Designing a minibinder against galactoside O-acetyltransferase

An arginine stands between an isoleucine and a leucine on a short strand of the target, a galactoside O-acetyltransferase from Chloroflexota, possibly a single domain of it.

Target sequence: MLHMDGLAAIESGVRLRFANHIRLGRGAYLDQGVYIHACPQGVEIGAGTLVMHGAVLHVYNFRDLPHAGIKIGRNSLIGEYTVIRGQGGVTLGDRVYTSPMTQLIAVNHNFDDPTRPFVEQGITAQGIVVEDDVWIGSSAIITDGVRVGQGAVVAAGAVVTKDVAPHTVVGGVPARLIRQIGES

Starting 64-residue minibinder: MVKEIDSIDEEEQSYVLNGEKYSVAALVEVEDEDQEVYLAFKENGEQLVIYKEDGKLYVEPYKR

Computed backbone of the complex, before any changes:
Amino acid sequence: MLHMDGLAAIESGVRLRFANHIRLGRGAYLDQGVYIHACPQGVEIGAGTLVMHGAVLHVYNFRDLPHAGIKIGRNSLIGEYTVIRGQGGVTLGDRVYTSPMTQLIAVNHNFDDPTRPFVEQGITAQGIVVEDDVWIGSSAIITDGVRVGQGAVVAAGAVVTKDVAPHTVVGGVPARLIRQIGES
Amino acid sequence: MVKEIDSIDEEEQSYVLNGEKYSVAALVEVEDEDQEVYLAFKENGEQLVIYKEDGKLYVEPYKR
């Protein structure tokens, strides 16, 4: 027997590209204005996860990168106008909270050769991993190649360019350790 | 109104009702342990649910 209560909800105005490569868990919610471009590598949104107004989940795999994709675990929240670019792959675990206007950008342009335009110098796409129980403050930016450890807190406005240890608070531009969680 | 359908094609994003193919703008699988279910979205914003019950496929308007 089909049980429709709590299935999934997608508000009007959501735009989905490559929808046959999108997987929603039961209870997932996509708010008005959400844009998902899954590319063939796909977007997975775990059970109970909320993707709020205007968020953009874009795999951006125009270079046929082998690890591109976006995976979000269960019971997470993707705050309003969060942008995730998944060229190198972006994985968010369970109970991950991105506050509004967070950016997770799993790509970087090379620019070290001053004799050539940067568009001719290639990219890196190492990916981003955000482990379970992470809270990312509003307007924070996570850059390519970063792992944010379980239970960490990224302060609002931070620009994270290096891995974040579990159960720590980081902040600033570039982000630095503020404290370990649980210290008196 | 619930209607029995002949088949669904995720790649083409379509379903077949009484031998006639109907394309949708998007067809998204909802992963559920006990149910085979999809949400379908027409160009005009109308939402449909497609599901399997007792070995048969059905389509109906979807309202949350």
């Amino acid at each position: 027997m089909l049980h429709m209560d709590g299935l999934a909800a997608i508000e009007s105005g959501v735009r989905l590209r490559f929808a046959n490569h999108i997987r929603l868990g039961r209870g997932a919610y996509l708010d008005q204005g959400v844009y998902i471009h899954a590319c063939p590598q796909g977007v997975e949104i775990g059970a109970g996860t909320l993707v709020m107004h205007g968020a953009v989940l874009h795999v951006y795999n125009f270079r046929d990168l082998p690890h591109a994709g976006i995976k979000i675990g269960r019971n997470s929240l993707i705050g309003e106008y969060t942008v995730i670019r998944g060229q190198g792959g972006v994985t968010l675990g369970d109970r991950v909270y991105t506050s509004p206007m967070t950016q997770l950008i799993a790509v970087n342009h090379n620019f070290d050769d001053p004799t050539r335009p940067f568009v001719e110098q290639g990219i890196t796409a190492q990916g981003i991993v955000v482990e379970d129980d992470v809270w990312i403050g509003s307007s924070a930016i996570i850059t390519d190649g970063v792992r944010v450890g379980q239970g960490a807190v990224v302060a609002a406005g931070a620009v994270v360019t290096k891995d974040v240890a579990p159960h720590t608070v980081v902040g600033g531009v570039p982000a630095r350790l503020i404290r370990q969680i649980g210290e008196s | 109104m619930v209607k029995e359908i002949d088949s669904i094609d995720e790649e083409e994003q379509s379903y077949v009702l009484n031998g006639e193919k109907y394309s949708v703008a998007a067809l998204v699988e909802v992963e559920d342990e006990d149910q085979e279910v999809y949400l379908a979205f027409k160009e005009n914003g109308e939402q449909l649910v497609i599901y399997k019950e007792d070995g048969k496929l059905y389509v109906e308007p979807y309202k949350r």

Every structure here is computed, and each change in binding reflects a model's judgment of the interface rather than a measurement. Each trial alters the baseline, the best binder so far.

What happens with asparagine in place of Glu10, lysine in place of Glu29 and glutamine in place of Glu60, in a binder that has no reliable placement on the target? The trio is predicted to improve binding and becomes the baseline. Loop residue Asn10 rests on the target's Asn20, while Gln60 makes no lasting contact. Lys29, on strand 4, lies against target Arg23 and forms a backbone hydrogen bond with target Leu24. Strand pairing probably anchors the binder, though no single substitution can be credited.

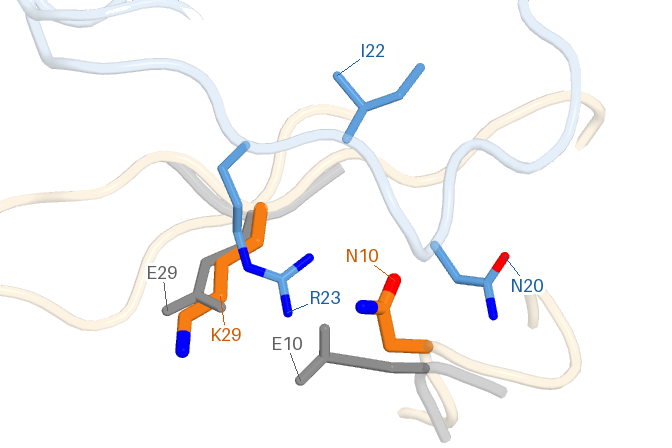
Lysine in place of Glu29 and asparagine in place of Glu10 near target Asn20, Ile22 and Arg23, with old side chains gray, new ones orange and target residues blue. These views use one predicted model apiece and draw its polar contacts as dashes; only those that persist from model to model count as bonds in the text.

How about phenylalanine in place of Gln13 and valine in place of Leu27, two strand residues that graze the target's Ala19 and Asn20? The predicted loss is large, and the model can no longer place the binder with confidence. A bulky ring may fit poorly beside this target loop, but either substitution could be responsible.

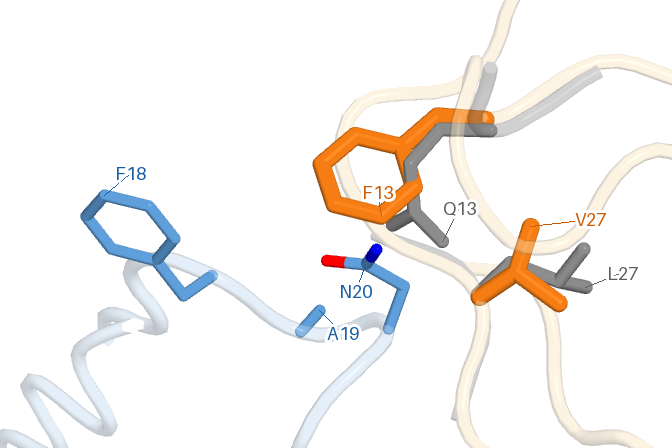
Phenylalanine in place of Gln13 and valine in place of Leu27, overlaid on the earlier pose near target Phe18, Ala19 and Asn20.

On strand 5, Val37 touches the target's Leu7 and Phe41 its Ile10. What comes of phenylalanine in place of Val37 and leucine in place of Phe41? This variant is predicted to bind more tightly and is carried forward. Phe37 spans target Leu2, Met4 and Leu7, and Leu41 keeps the Ile10 contact. The binder's Tyr51 takes over from Tyr62 against target Met4, and its Val30 reaches target Leu24. Fuller coverage of this nonpolar patch plausibly explains the gain.

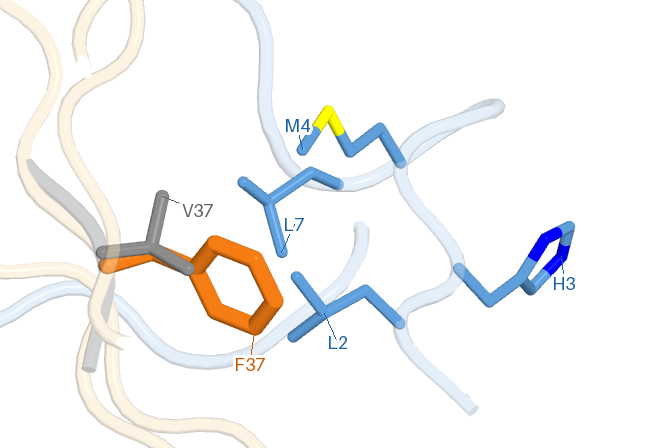
Phenylalanine in place of Val37 beside target Leu2, His3, Met4 and Leu7.

Next, what of leucine in place of Val30, which nestles against target Leu7, Ala8 and Leu24, with phenylalanine in place of Tyr51, which lies on target Leu2 and Met4? Together they are predicted to impair binding severely, and no dependable pose remains. Leucine may crowd a snug space and favors strands less than valine does, though the missing tyrosine hydroxyl could also matter.

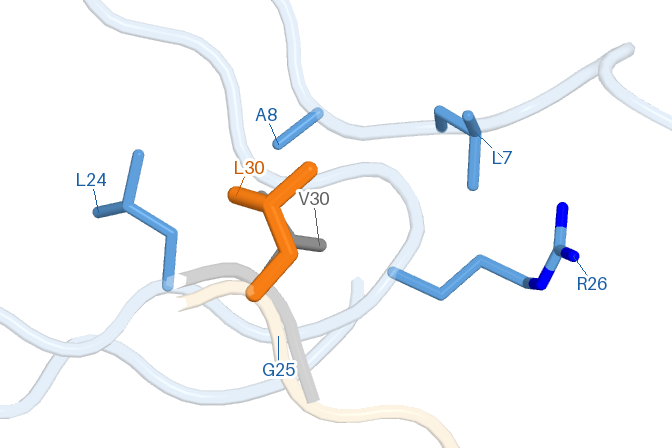
Leucine in place of Val30 among target Leu7, Ala8, Leu24, Gly25 and Arg26.

What follows from glycine in place of Ala26, arginine in place of Lys52, and alanine in place of both Glu53 and Tyr62? Ala26 brushes target Leu16 and Ala19, and Lys52 and Glu53 brush target Leu2. Tyr62 lies on target Leu7 and hydrogen-bonds to the backbone there and at Ala8. The result is a large predicted loss. Gly26 still grazes Ala19, but the other replacements make no stable contact, and the binder's Arg64 leaves target Ala9. Removing the tyrosine's ring and hydroxyl is the likeliest cause, although glycine may also loosen strand 4.

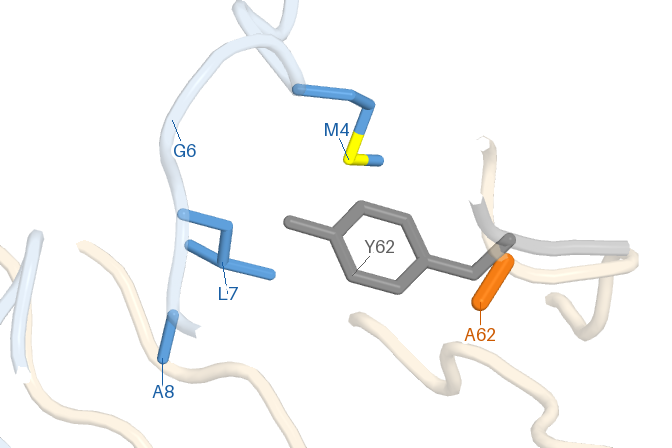
Alanine in place of Tyr62 near target Met4, Gly6, Leu7 and Ala8.

What about glutamine in place of Tyr22, which has no regular target contact, and lysine in place of Gln35, which rests on target Leu2? The pair is predicted to be beneficial and joins the baseline. Gln22 stays clear, Lys35 still rests on Leu2, and the binder's Val28 leaves target Ile22. These contacts do not explain the gain.

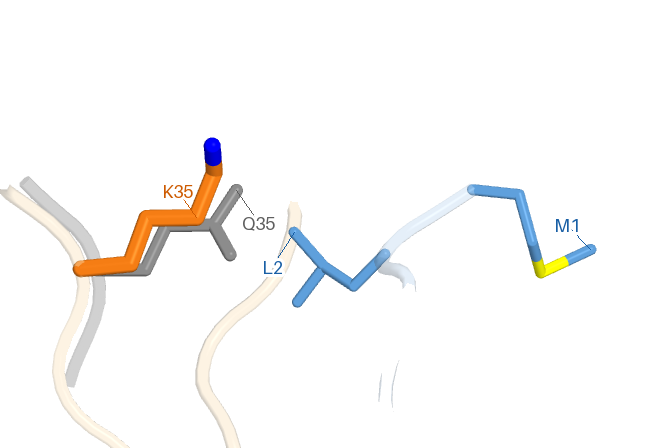
Lysine in place of Gln35 beside target Met1 and Leu2.

How does the binder fare with leucine in place of Lys3, glutamate in place of Ser23, serine in place of Ala25 and lysine in place of Arg64? Only Arg64 engages the target, touching Ala9 and forming a salt bridge with Glu11. The set brings a predicted gain and is kept. Lys64 retains Ala9 without the bridge, and the others remain out of contact. The cause is unclear, but the bridge appears dispensable.

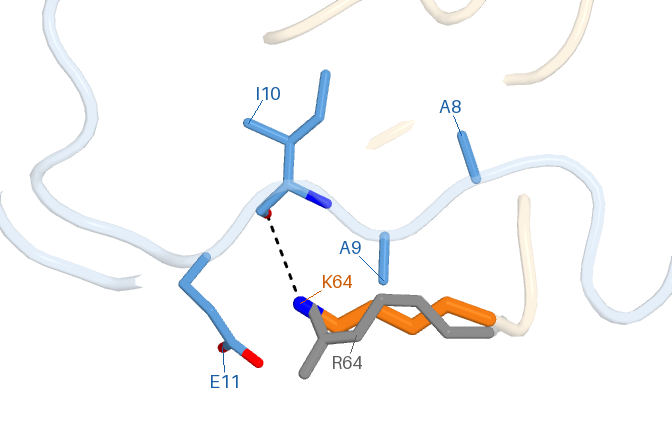
Lysine in place of Arg64 near target Ala8, Ala9, Ile10 and Glu11.

Does anything change with serine in place of Asp9, which sits off the interface, and arginine in place of Lys52, which skims target Leu2? The pair is predicted to be neutral, so the baseline stands. Ser9 stays away and Arg52 skims Leu2 as before, suggesting that both positions are peripheral.

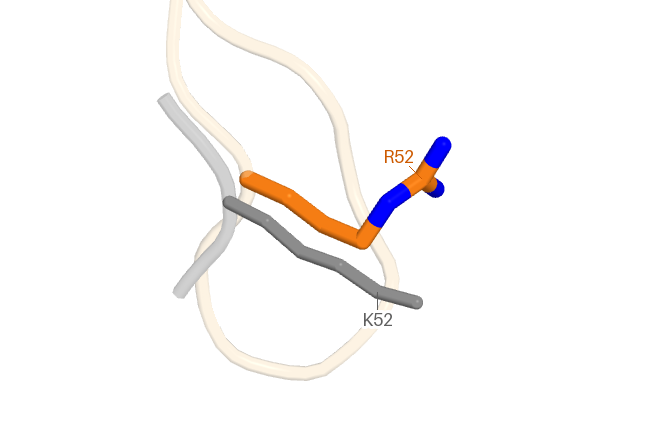
Arginine in place of Lys52, with no target residue near enough to draw.

And if arginine in place of Lys52, at the edge of target Leu2, accompanies phenylalanine in place of Tyr15, which is outside the interface? Predicted binding is about the same, and neither is adopted. Neither new side chain holds a target contact, so the faint touch on Leu2 probably contributes little.

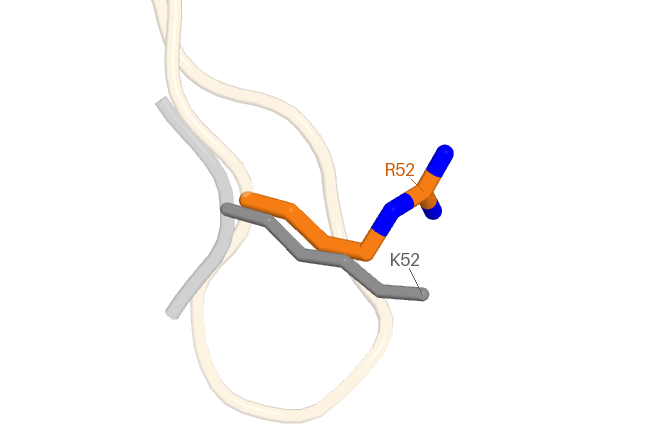
Arginine in place of Lys52, without any target residue in drawing range.

What results from valine in place of Leu27, which grazes target Ala19, and asparagine in place of Lys64, which rests on target Ala9? This binder is predicted to bind more weakly and is set aside. Val27 grazes target Ala19 and Asn20, and Asn64 keeps Ala9. Elsewhere, the binder's Val28 regains target Ile22 while its Gln13 loses target Asn20, hinting at an unfavorable shift along this edge.

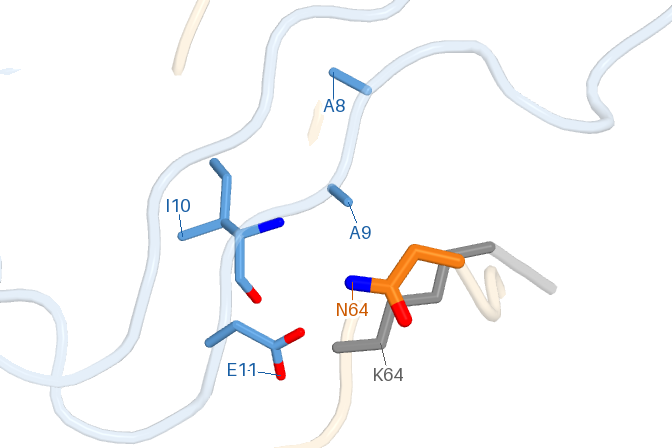
Asparagine in place of Lys64 near target Ala8, Ala9, Ile10 and Glu11.

Binder Asn10 now hydrogen-bonds to the backbone of target Asn20, Lys29 lies on target Arg23 and pairs with Leu24, and Gln60 touches target Met4. What happens with glutamate in place of Asn10, glutamine in place of Lys29 and glutamate in place of Gln60? The combination is predicted to be deleterious and is dropped. Glu10 forms a salt bridge with Arg23, and Gln29 adds a hydrogen bond to it while keeping the pairing. However, Glu60 only skims Met4, and both Glu10 and the binder's Gln13 leave Asn20. Exposed bonds to arginine, which compete with water, may not repay those losses.

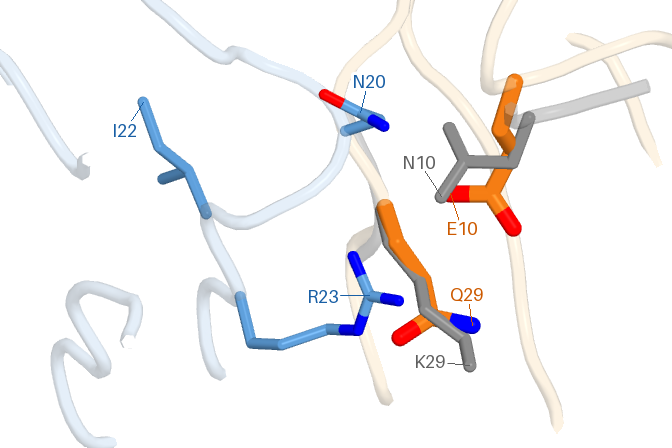
Glutamine in place of Lys29 and glutamate in place of Asn10 near target Asn20, Ile22 and Arg23.

What if glutamate in place of Asn10 comes with phenylalanine in place of Tyr15, valine in place of Leu27 and arginine in place of Lys64? Asn10 holds target Asn20, Tyr15 is out of contact, Leu27 brushes target Ala19, and Lys64 meets target Ala9. The outcome is a predicted loss, leaving the baseline unchanged. Glu10 bridges to target Arg23, and Arg64 bonds to target Glu11 and the Ile10 backbone. Phe15 stays clear and Val27 brushes Ala19 and Asn20. Binder positions 10 and 13 again release Asn20, which may outweigh the new salt bridges.

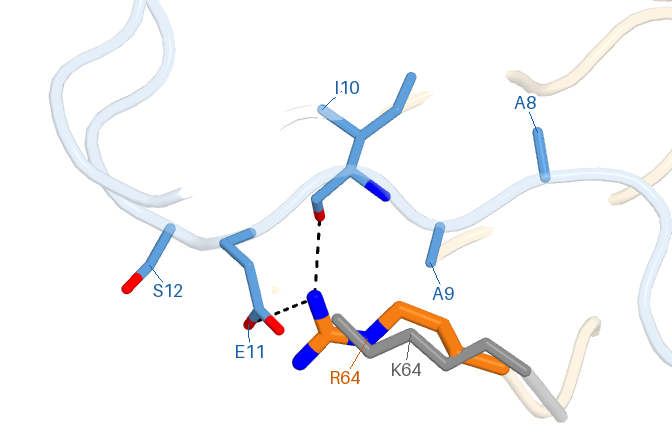
Arginine in place of Lys64 near target Ala8, Ala9, Ile10, Glu11 and Ser12.

What is the effect of phenylalanine in place of Tyr15, away from the target, with lysine in place of Glu53, which lies on target Leu2? Little change in binding is predicted, and the baseline stays. Neither replacement keeps a target contact, so Glu53's hold on Leu2 seems expendable.

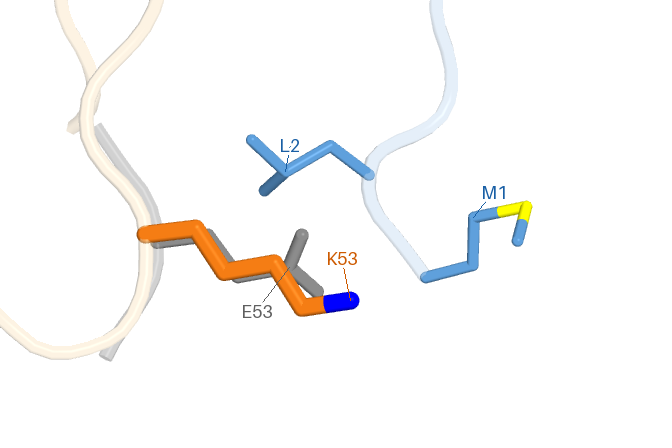
Lysine in place of Glu53 near target Met1 and Leu2.

How does lysine in place of Glu53, the neighbor of target Leu2, behave alongside serine in place of the noncontacting Asp9? This too is predicted to be neutral and is not kept. Ser9 remains clear and Lys53 just reaches target Met1. This rim apparently tolerates either charge.

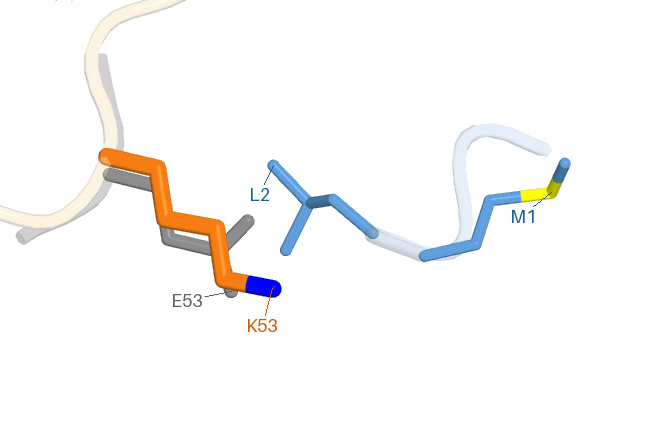
Lysine in place of Glu53 beside target Met1 and Leu2.

What about tryptophan in place of Asp32, leucine in place of Gln47 and arginine in place of Lys63? Asp32 forms a salt bridge with target Arg26, Gln47 hydrogen-bonds to the backbone of target Ile10, and Lys63 has no steady partner. The set is predicted to impair binding greatly and is discarded. Trp32 lies on target Leu7 and Arg26, Leu47 only grazes Ile10, and Arg63 stays clear. The binder gains some packing elsewhere, but Asn10 loses its bond to target Asn20, and Lys35 and Gln60 leave target Leu2 and Met4. Added nonpolar bulk probably cannot replace the lost polar anchors.

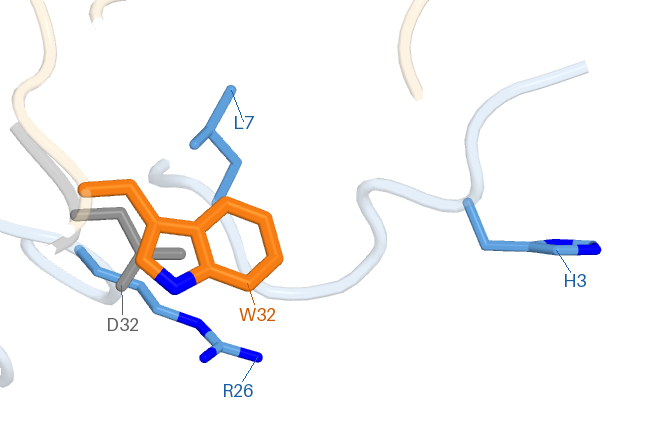
Tryptophan in place of Asp32 near target His3, Leu7 and Arg26.

The best design comes from the seventh trial. It has a confidently modelled interface and is predicted to bind far more tightly than the start.

Final sequence: MVLEIDSIDNEEQSYVLNGEKQEVSALVKVEDEDKEFYLALKENGEQLVIYKEDGKLYVQPYKK

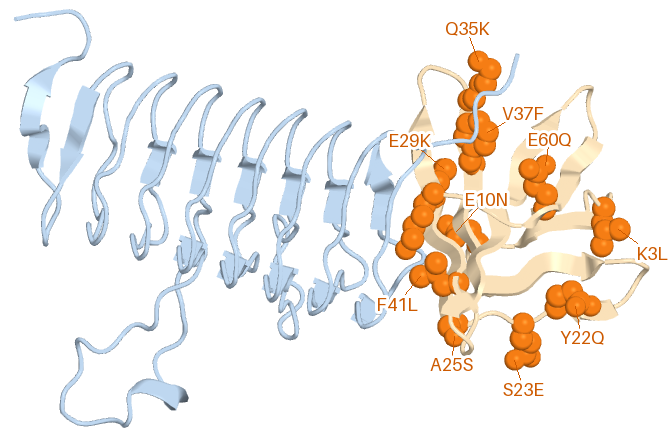
The final complex, with the target pale blue, the binder pale orange and side chains that differ from the start as orange spheres.

The predictions favor a binder strand that pairs with the target's backbone, through Lys29 and Glu31 against target Leu24 and Arg26, with acidic Glu31 and Asp32 meeting target Arg23 and Arg26. Beside it, they favor aromatic Phe37 and Tyr51 over the target's Leu2, Met4 and Leu7 patch, and aliphatic Val28, Val30, Leu39 and Leu41 against its Ala8, Ile10 and Leu24. They also favor hydrogen bonds to the target's loop backbone, from Asn10 to Asn20, Gln47 to Ile10, and Tyr62 to Leu7 and Ala8. Binder positions 9, 15, 52 and 53 look tolerant.

Because substitutions came in groups, the cautions are inferences. The predictions argue against extra bulk at binder positions 13 and 30, shrinking Tyr62, making Asp32 and Gln47 nonpolar, and giving up contact with target Asn20 for another salt bridge.